The starting design is a 121-residue nanobody modelled against the helices and loops of a DUF1127 domain-containing protein from Rhodobacterales. All structures and outcomes here are computed, and none has been measured in an experiment.

Target: MQTYDALPAPLRLWLGQAVLPWSPTSARRIWNTARARGLSENDALSMLSKAEAKTLSRDTFSTQIPRNF

Starting design: EVQLLESGGGEVQPGGSLRLSCAASGFSIDNYTMSWYRQAPGKQREWVSTIYSFGITAYAESVKGRFTISRDNAKNTLYLQMSSLRAEDTAVYYCAAARRRRGSDERYNYWGQGTLVTVKP

In silico complex, binder last:
């Protein structure tokens, strides 16, 4: 079981700044893949950022411009 | 009061360049992921570019190689350098700021009011 509190601290911090509401399981999977390949913690975060960008490039959304606060 | 205020829009010829700015007040952008979006008349709002707090950047395929996103945390300002502009780039450009709240589905916390870019044929 992968919970938010059990995530590595760098991954948990990245999730706090992500645009999309990633599940801990989905985020951990990419993190684990990068770390198993010997990539640094920063490179693993880059992989997560690139995965998010791919989703953002496909999304269309109907939004009104929200009022600030 | 939190505010994002875009500026730098205007009219330009095809192939021209513009630099957009997004000044933030009421919060510090250095802990936020910052994005640019655009909306042409009659079209859905589309993602243009994002810059993460680590400086990692991403771009929509339609603007890669022509647009550069950057931020200046000391000035609390986000930028979009646009070059090789085309008629298809005509739109209102919006900046947005994201920081996740645990358990929230909200994508962006704050949006600007937009600045118009017109690329004349």
């Amino acid at each position: 079981m992968q919970t938010y509190d059990a995530l590595p601290a760098p991954l948990r911090l990245w999730l706090g700044q992500a645009v999309l509401p990633w599940s801990p399981t989905s985020a951990r999977r990419i993190w684990n893949t990068a770390r198993a390949r010997g990539l640094s913690e920063n490179d693993a975060l880059s992989m997560l950022s690139k995965a998010e960008a791919k989703t953002l490039s496909r999304d269309t959304f109907s939004t009104q411009i929200p009022r600030n606060f | 009061e939190v505010q994002l205020l875009e500026s730098g829009g205007g009219e330009v010829q095809p192939g021209g360049s513009l630099r957009l700015s997004c000044a933030a007040s009421g919060f510090s952008i250095d802990n936020y992921t910052m994005s640019w979006y655009r909306q042409a008349p009659g079209k859905q709002r589309e993602w243009v570019s994002t810059i993460y707090s680590f400086g990692i950047t991403a771009y929509a395929e339609s603007v890669k190689g022509r647009f550069t996103i950057s931020r200046d945390n000391a000035k609390n300002t986000l930028y979009l350098q646009m070059s090789s502009l085309r008629a298809e780039d005509t739109a209102v450009y919006y900046c947005a700021a994201a920081r996740r709240r645990r358990g929230s589905d909200e994508r962006y916390n704050y949006w600007g009011q937009g600045t118009l870019v017109t690329v004349k044929p």

Residues are numbered sequentially along each chain, without an antibody numbering scheme, and every change is in the binder. Its CDR2 rests on target helices, with Y52 hydrogen-bonding to target E52, F54 against target W14 and L45, and I56 against target S46 and S49. Binder T33 and S53 hydrogen-bond to target Q17. CDR3 covers the target stretch from L15 to P21, where a helix gives way to a loop. The framework also takes part, with W47 lying on target A53, L56 and S57, and W111 on target P66.

Q: What does R100→K + N109→Y do? R100 lies along target L15, G16, A18, L20 and P21 and hydrogen-bonds to the backbone of G16 and V19, while binder N109 has no lasting contact.

A: Computed binding goes down from the starting design, and the pose moves. K100 keeps only target G16, while Y109 bonds to the backbone of target V19 and meets I65. Binder A98 and Y108 both leave target V19, so in this setting the losses seem to outweigh the gains.

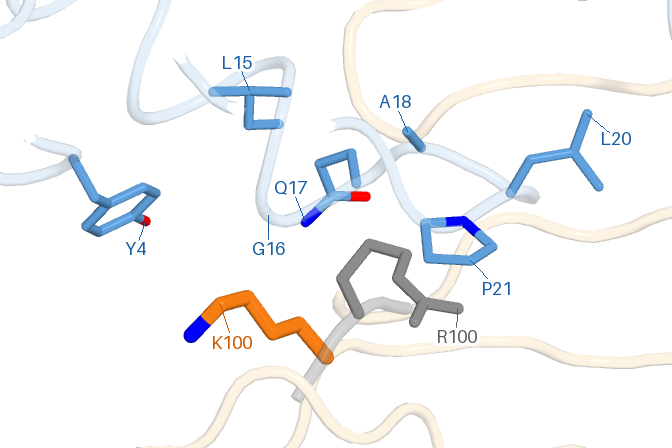
R100→K beside target Y4, G16, L20 and P21, with the old side chain gray, the new one orange and target residues blue. These views use one predicted model apiece and draw its polar contacts as dashes; the discussion ignores those that don't recur across predictions.

Q: How does Y52→F + D105→P fare? Y52 rests on target S49 and hydrogen-bonds to E52, and D105 grazes target P21.

A: It scores far below the starting design and cannot be placed reliably on the target. Losing the tyrosine hydroxyl or stiffening CDR3 with proline could each be responsible.

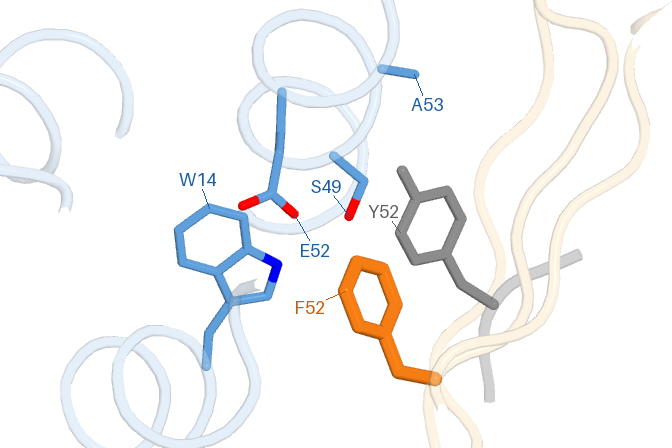
Y52→F with target W14, S49, E52 and A53.

Q: What about N31→D + R102→P? N31 brushes target Q17, and R102 has no regular partner.

A: The variant is a poorer predicted binder, and its position is uncertain. The old contacts do not explain this, though the altered charge or loop shape might.

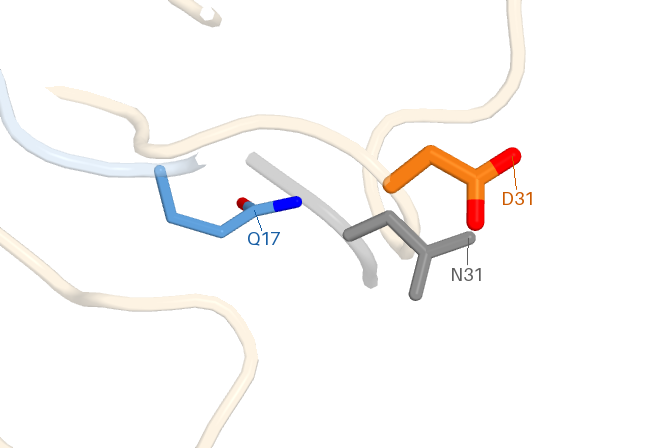
N31→D near target Q17.

Q: What follows from S53→Y + R100→W? Aromatic rings replace the serine bonded to target Q17 and the arginine spanning target L15 to P21.

A: The score is about level with the starting design. In a shifted pose, Y53 lies against target L13, W14 and Q17, and W100 keeps the backbone bond to target G16 and much of the arginine's packing. Contacts with target V19, S46 and S57 are lost elsewhere, perhaps cancelling the gains.

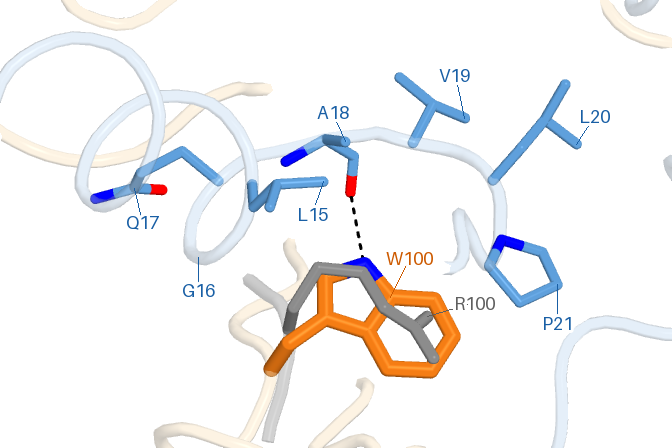
R100→W along target L15 to P21.

Q: How does S53→Q + S104→Y compare? S53 hydrogen-bonds to target Q17, and S104 only skims target P21.

A: Computed binding is essentially unchanged, so the starting design stays. Q53 rests on target Q17 and bonds to it through its own backbone, apparently an even trade. Y104 finds no steady partner.

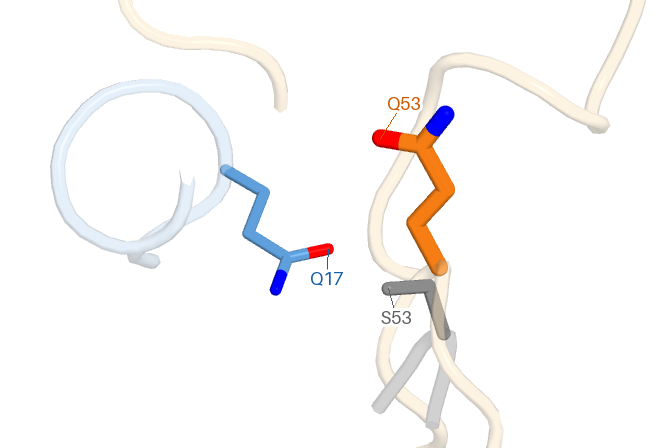
S53→Q beside target Q17.

Q: And S53→Y + Y108→V? S53 bonds to target Q17, and Y108 leans on target V19.

A: This pair is inferior by the score. The binder shifts, with Y53 meeting target L13 and W14, but V108 is out of contact, and A98 and R100 also let go of target V19. Since Y53 was tolerated in another pairing, uncovering that hydrophobic valine is a plausible cause.

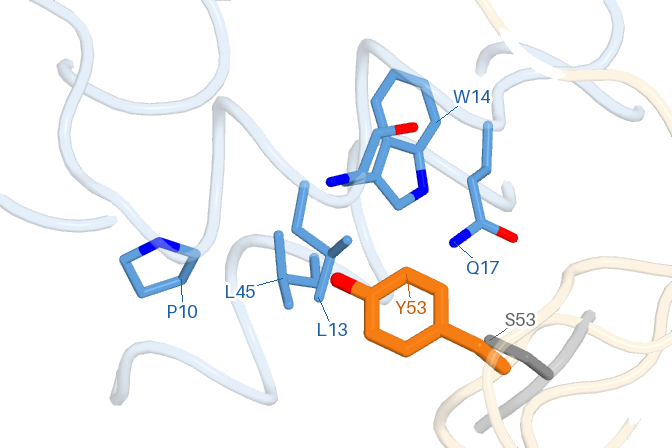
S53→Y among target P10, L13, W14, Q17 and L45.

Q: What is the effect of R99→Y + R102→K? R99 lightly touches target G16 and Q17, and R102 makes no stable contact.

A: It is predicted to destabilize the complex greatly, and no dependable pose emerges. Such sparse contacts leave the size of the loss unexplained.

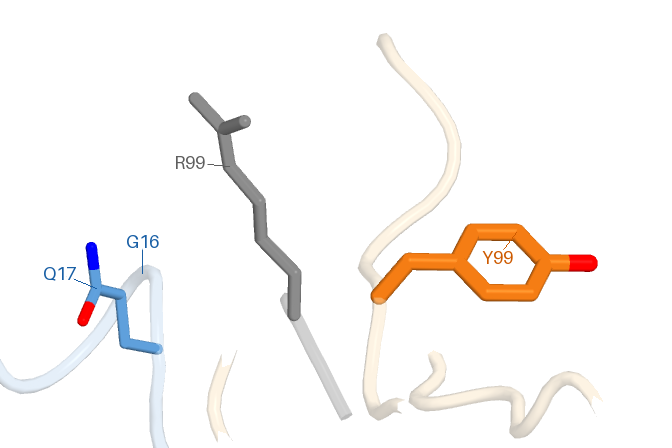
R99→Y near target G16 and Q17.

Q: What happens with R100→V + Y108→V? R100 stretches across target L15 to P21, and Y108 covers target V19.

A: Computed binding goes down sharply, with no well-defined placement. Two short, branched side chains may fail to cover the target loop as the longer ones do.

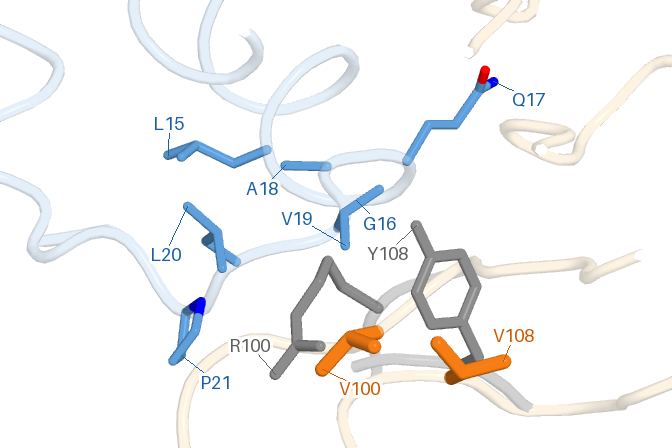
R100→V + Y108→V overlaid on the earlier design's pose, with target L15 to P21.

Q: Where does R100→L + R102→H land? R100 bonds to the target backbone at G16 and V19, while R102 holds nothing steadily.

A: It scores below the starting design. L100 touches target V19 and L20, and H102 reaches target Y4, but both hydrogen bonds from position 100 disappear. The new packing probably does not make up for them.

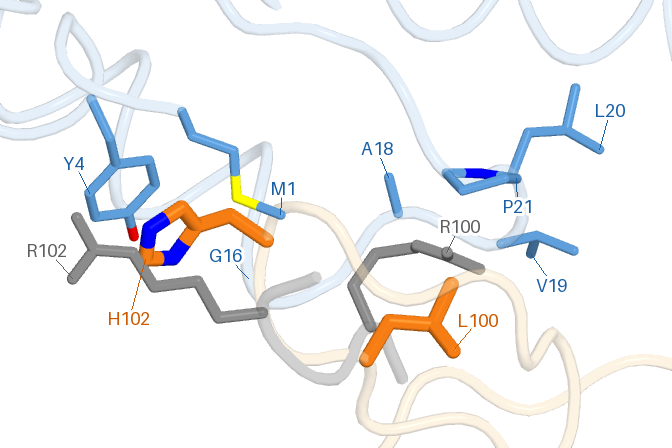
R100→L + R102→H with target Y4, G16, V19 and L20.

Q: What comes of N31→D + Y108→E? N31 is at the edge of target Q17, and Y108 sits on target V19.

A: The result is a poorer predicted binder with no trustworthy pose. A carboxylate is likely an awkward neighbor for valine, although D31 could share the blame.

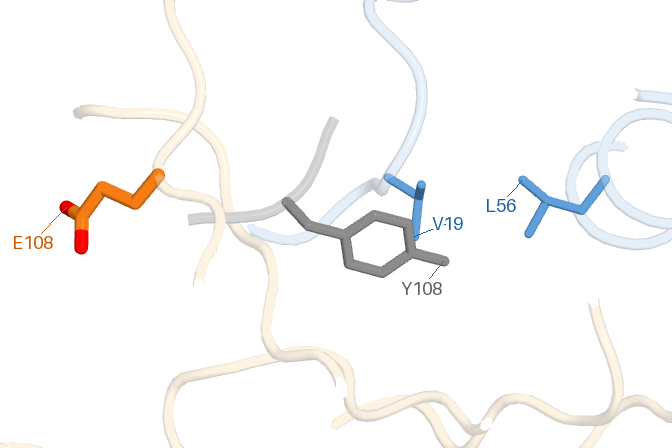
Y108→E overlaid on the earlier design's pose, with target V19 and L56.

Q: How does T33→G + A98→S turn out? T33 hydrogen-bonds to the backbone of target Q17, and A98 contacts target V19.

A: It scores above the starting design and becomes the best design so far. G33 hardly reaches target Q17, while S98 bonds to the backbone of target A18. The binder resettles, bringing T50 onto target V19 and S53 onto target L13, with an added bond from the S53 backbone to target Q17. Removing the threonine side chain may make room for this fit, but neither change is tested alone.

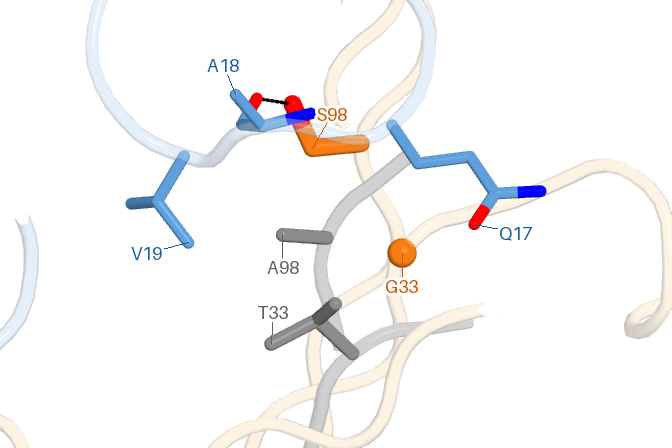
T33→G + A98→S beside target Q17, A18 and V19.

Q: With G33 and S98 carried forward, what does G33→T + T50→V do? G33 grazes target Q17, and T50 rests on target V19.

A: Computed binding falls far below that of the best design so far. T33 hydrogen-bonds to target Q17, yet V50 scarcely meets target V19, and S53 gives up its recently gained contacts. The restored threonine may hinder the seating of CDR2, or the hydroxyl at position 50 may matter.

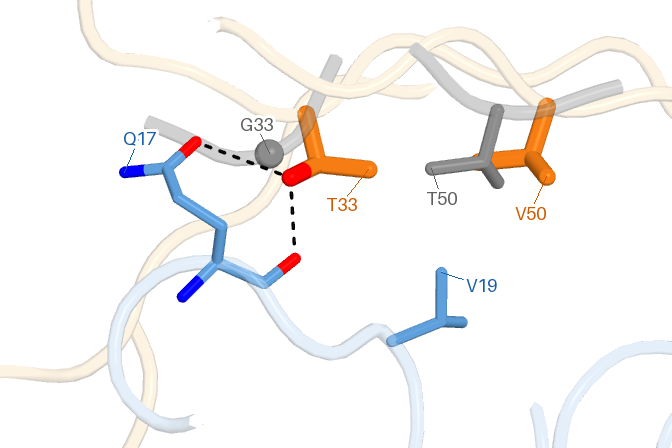
G33→T + T50→V with target Q17 and V19.

Q: What about Y32→R + I56→L? Y32 brushes target Q17, and I56 lies against target L45.

A: The variant is far inferior by the score. R32 remains peripheral and L56 adds target S46, but S53 loses target L13, F54 loses target P10, and R100 loses its backbone bond to target G16. The changes seem to disturb contacts well beyond their own positions.

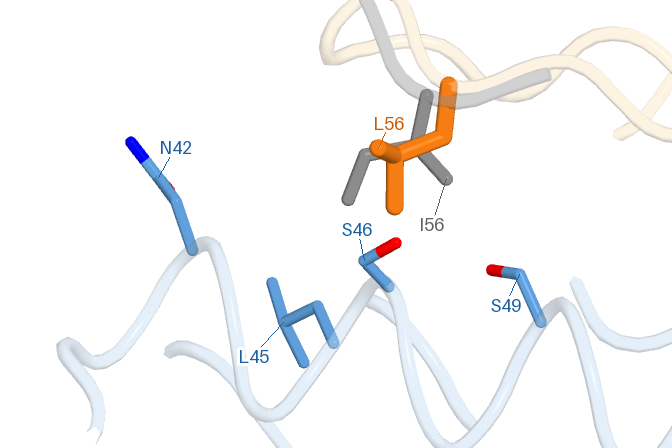
I56→L against target N42, L45, S46 and S49.

Q: How does Y32→G + Y110→M fare? Y32 has only a glancing contact with target Q17, and Y110 leans on target N68.

A: It is a much poorer predicted binder, and its placement is unresolved. Both variants that replace Y32 do badly, hinting that the ring supports the binder's loops, though each carries a second change.

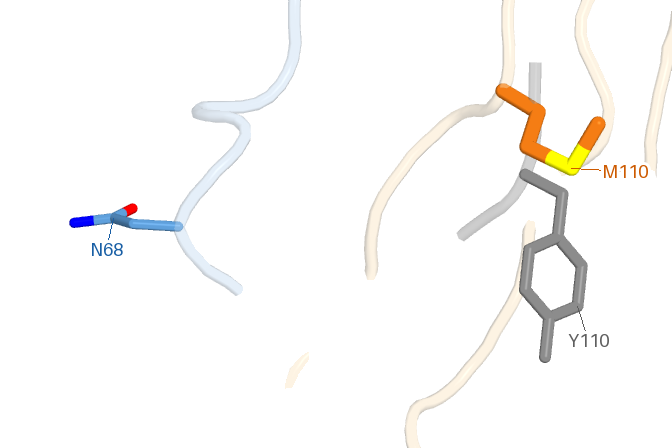
Y110→M beside target N68.

Q: What does R100→K + N109→Y do alongside G33 and S98? Here R100 touches target Y4 and bonds backbone to backbone with G16, while the backbone of N109 bonds to target N68.

A: Computed binding goes up, and both changes are kept. K100 preserves the arginine's contacts, and Y109 bonds to the backbone of target V19 while lying on I65 and P66. Binder S98 and R107 gain bonds to the target backbone, although T50 leaves target V19. The same pair hurt the starting design, where arginine had broader contacts, so the likely difference is that lysine now gives up little.

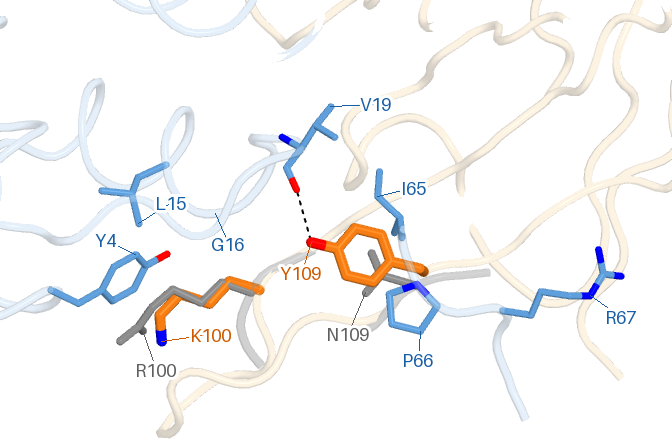
R100→K + N109→Y with target Y4, G16, V19, I65 and P66.

Q: What follows from S53→N + R99→Y? S53 touches target L13 and hydrogen-bonds to Q17 through both side chain and backbone, while R99 skims target G16.

A: This scores below the best design so far. N53 keeps the backbone bond to target Q17 but loses the side-chain bond and the L13 contact. Y99 stays marginal, and binder A58 slips off target S49. Serine may suit this pose better, though Y99 also appeared in an earlier losing pair.

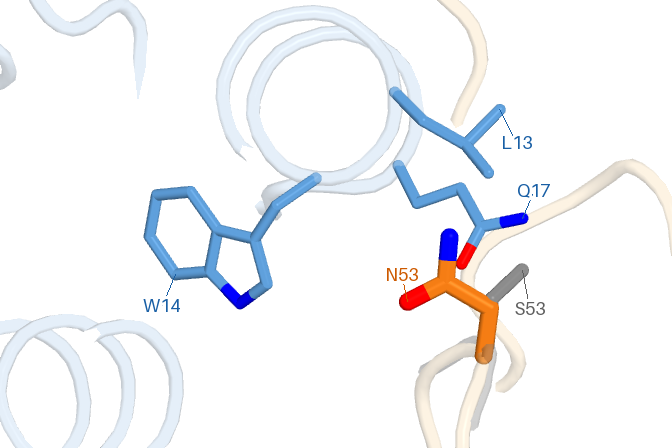
S53→N near target L13, W14 and Q17.

Q: How does D30→S + S98→Q compare? D30 just reaches target Q17, and S98 hydrogen-bonds to the backbone of target Q17 and A18.

A: The pair is predicted to stabilize the complex and is kept. S30 remains on the fringe, while Q98 retains the bond to target Q17 and lies across A18 and V19. Binder Y52 gains target Q17, and I56 gains target N42. Glutamine plausibly helps by combining a polar tip with enough length to pack, but removing the charge at position 30 may also count.

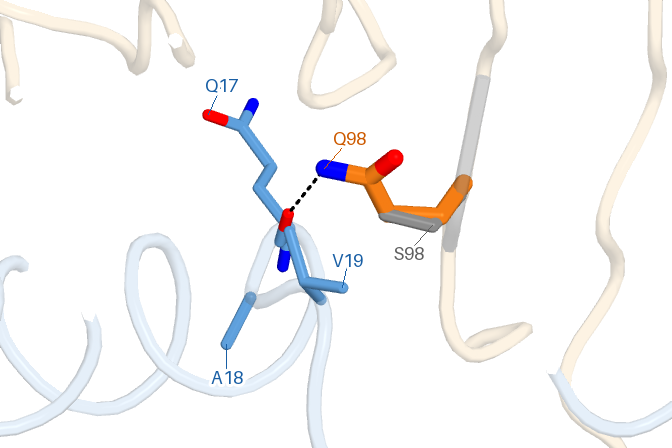
S98→Q with target Q17, A18 and V19.

The best design overall carries D30→S + T33→G + A98→Q + R100→K + N109→Y. It is a far better predicted binder than the starting design, and its interface is modelled with confidence.

Final design: EVQLLESGGGEVQPGGSLRLSCAASGFSISNYGMSWYRQAPGKQREWVSTIYSFGITAYAESVKGRFTISRDNAKNTLYLQMSSLRAEDTAVYYCAAQRKRRGSDERYYYWGQGTLVTVKP

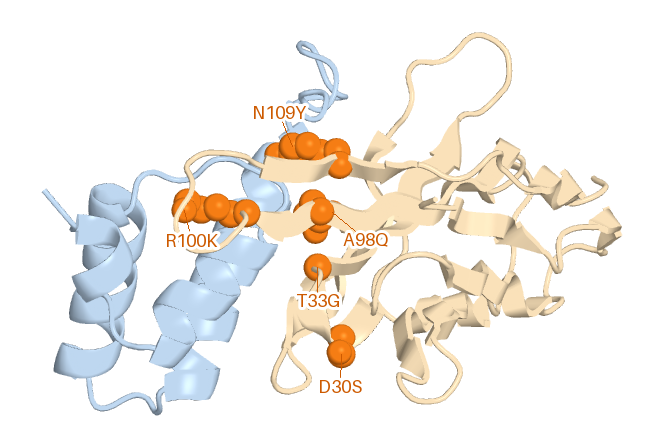
The whole final complex, with the target pale blue, the binder pale orange and side chains that differ from the start as orange spheres.

The predictions favor a binder that hydrogen-bonds to the target backbone from L15 to V19 while covering nearby nonpolar side chains. In CDR3, that means a polar residue with some reach at 98, a long side chain at 100 with its backbone paired to target G16, and R107 bonding to target L15 and A18. A tyrosine at 109 links target V19 to I65 and P66. K100 and Y109 are favored as a pair only after positions 33 and 98 have changed, with glycine at 33.

On the helices, the favored binder keeps Y52 for its ring and its bond to target E52, a small hydroxyl side chain at 53 for target Q17, and hydrophobic F54 and I56 around target L45. Framework aromatics complete the surface, with W47 on target A53 and L56, and Y37 and W111 on target I65.

Because the changes come in pairs, the cautions are tentative. The predictions disfavor replacing binder Y32, Y52 or Y108, placing valine or leucine at 100, and introducing aspartate at 31, tyrosine at 99 or proline at 102 or 105. They also disfavor gaining a local contact at the cost of the wider fit around target L13, G16 and V19.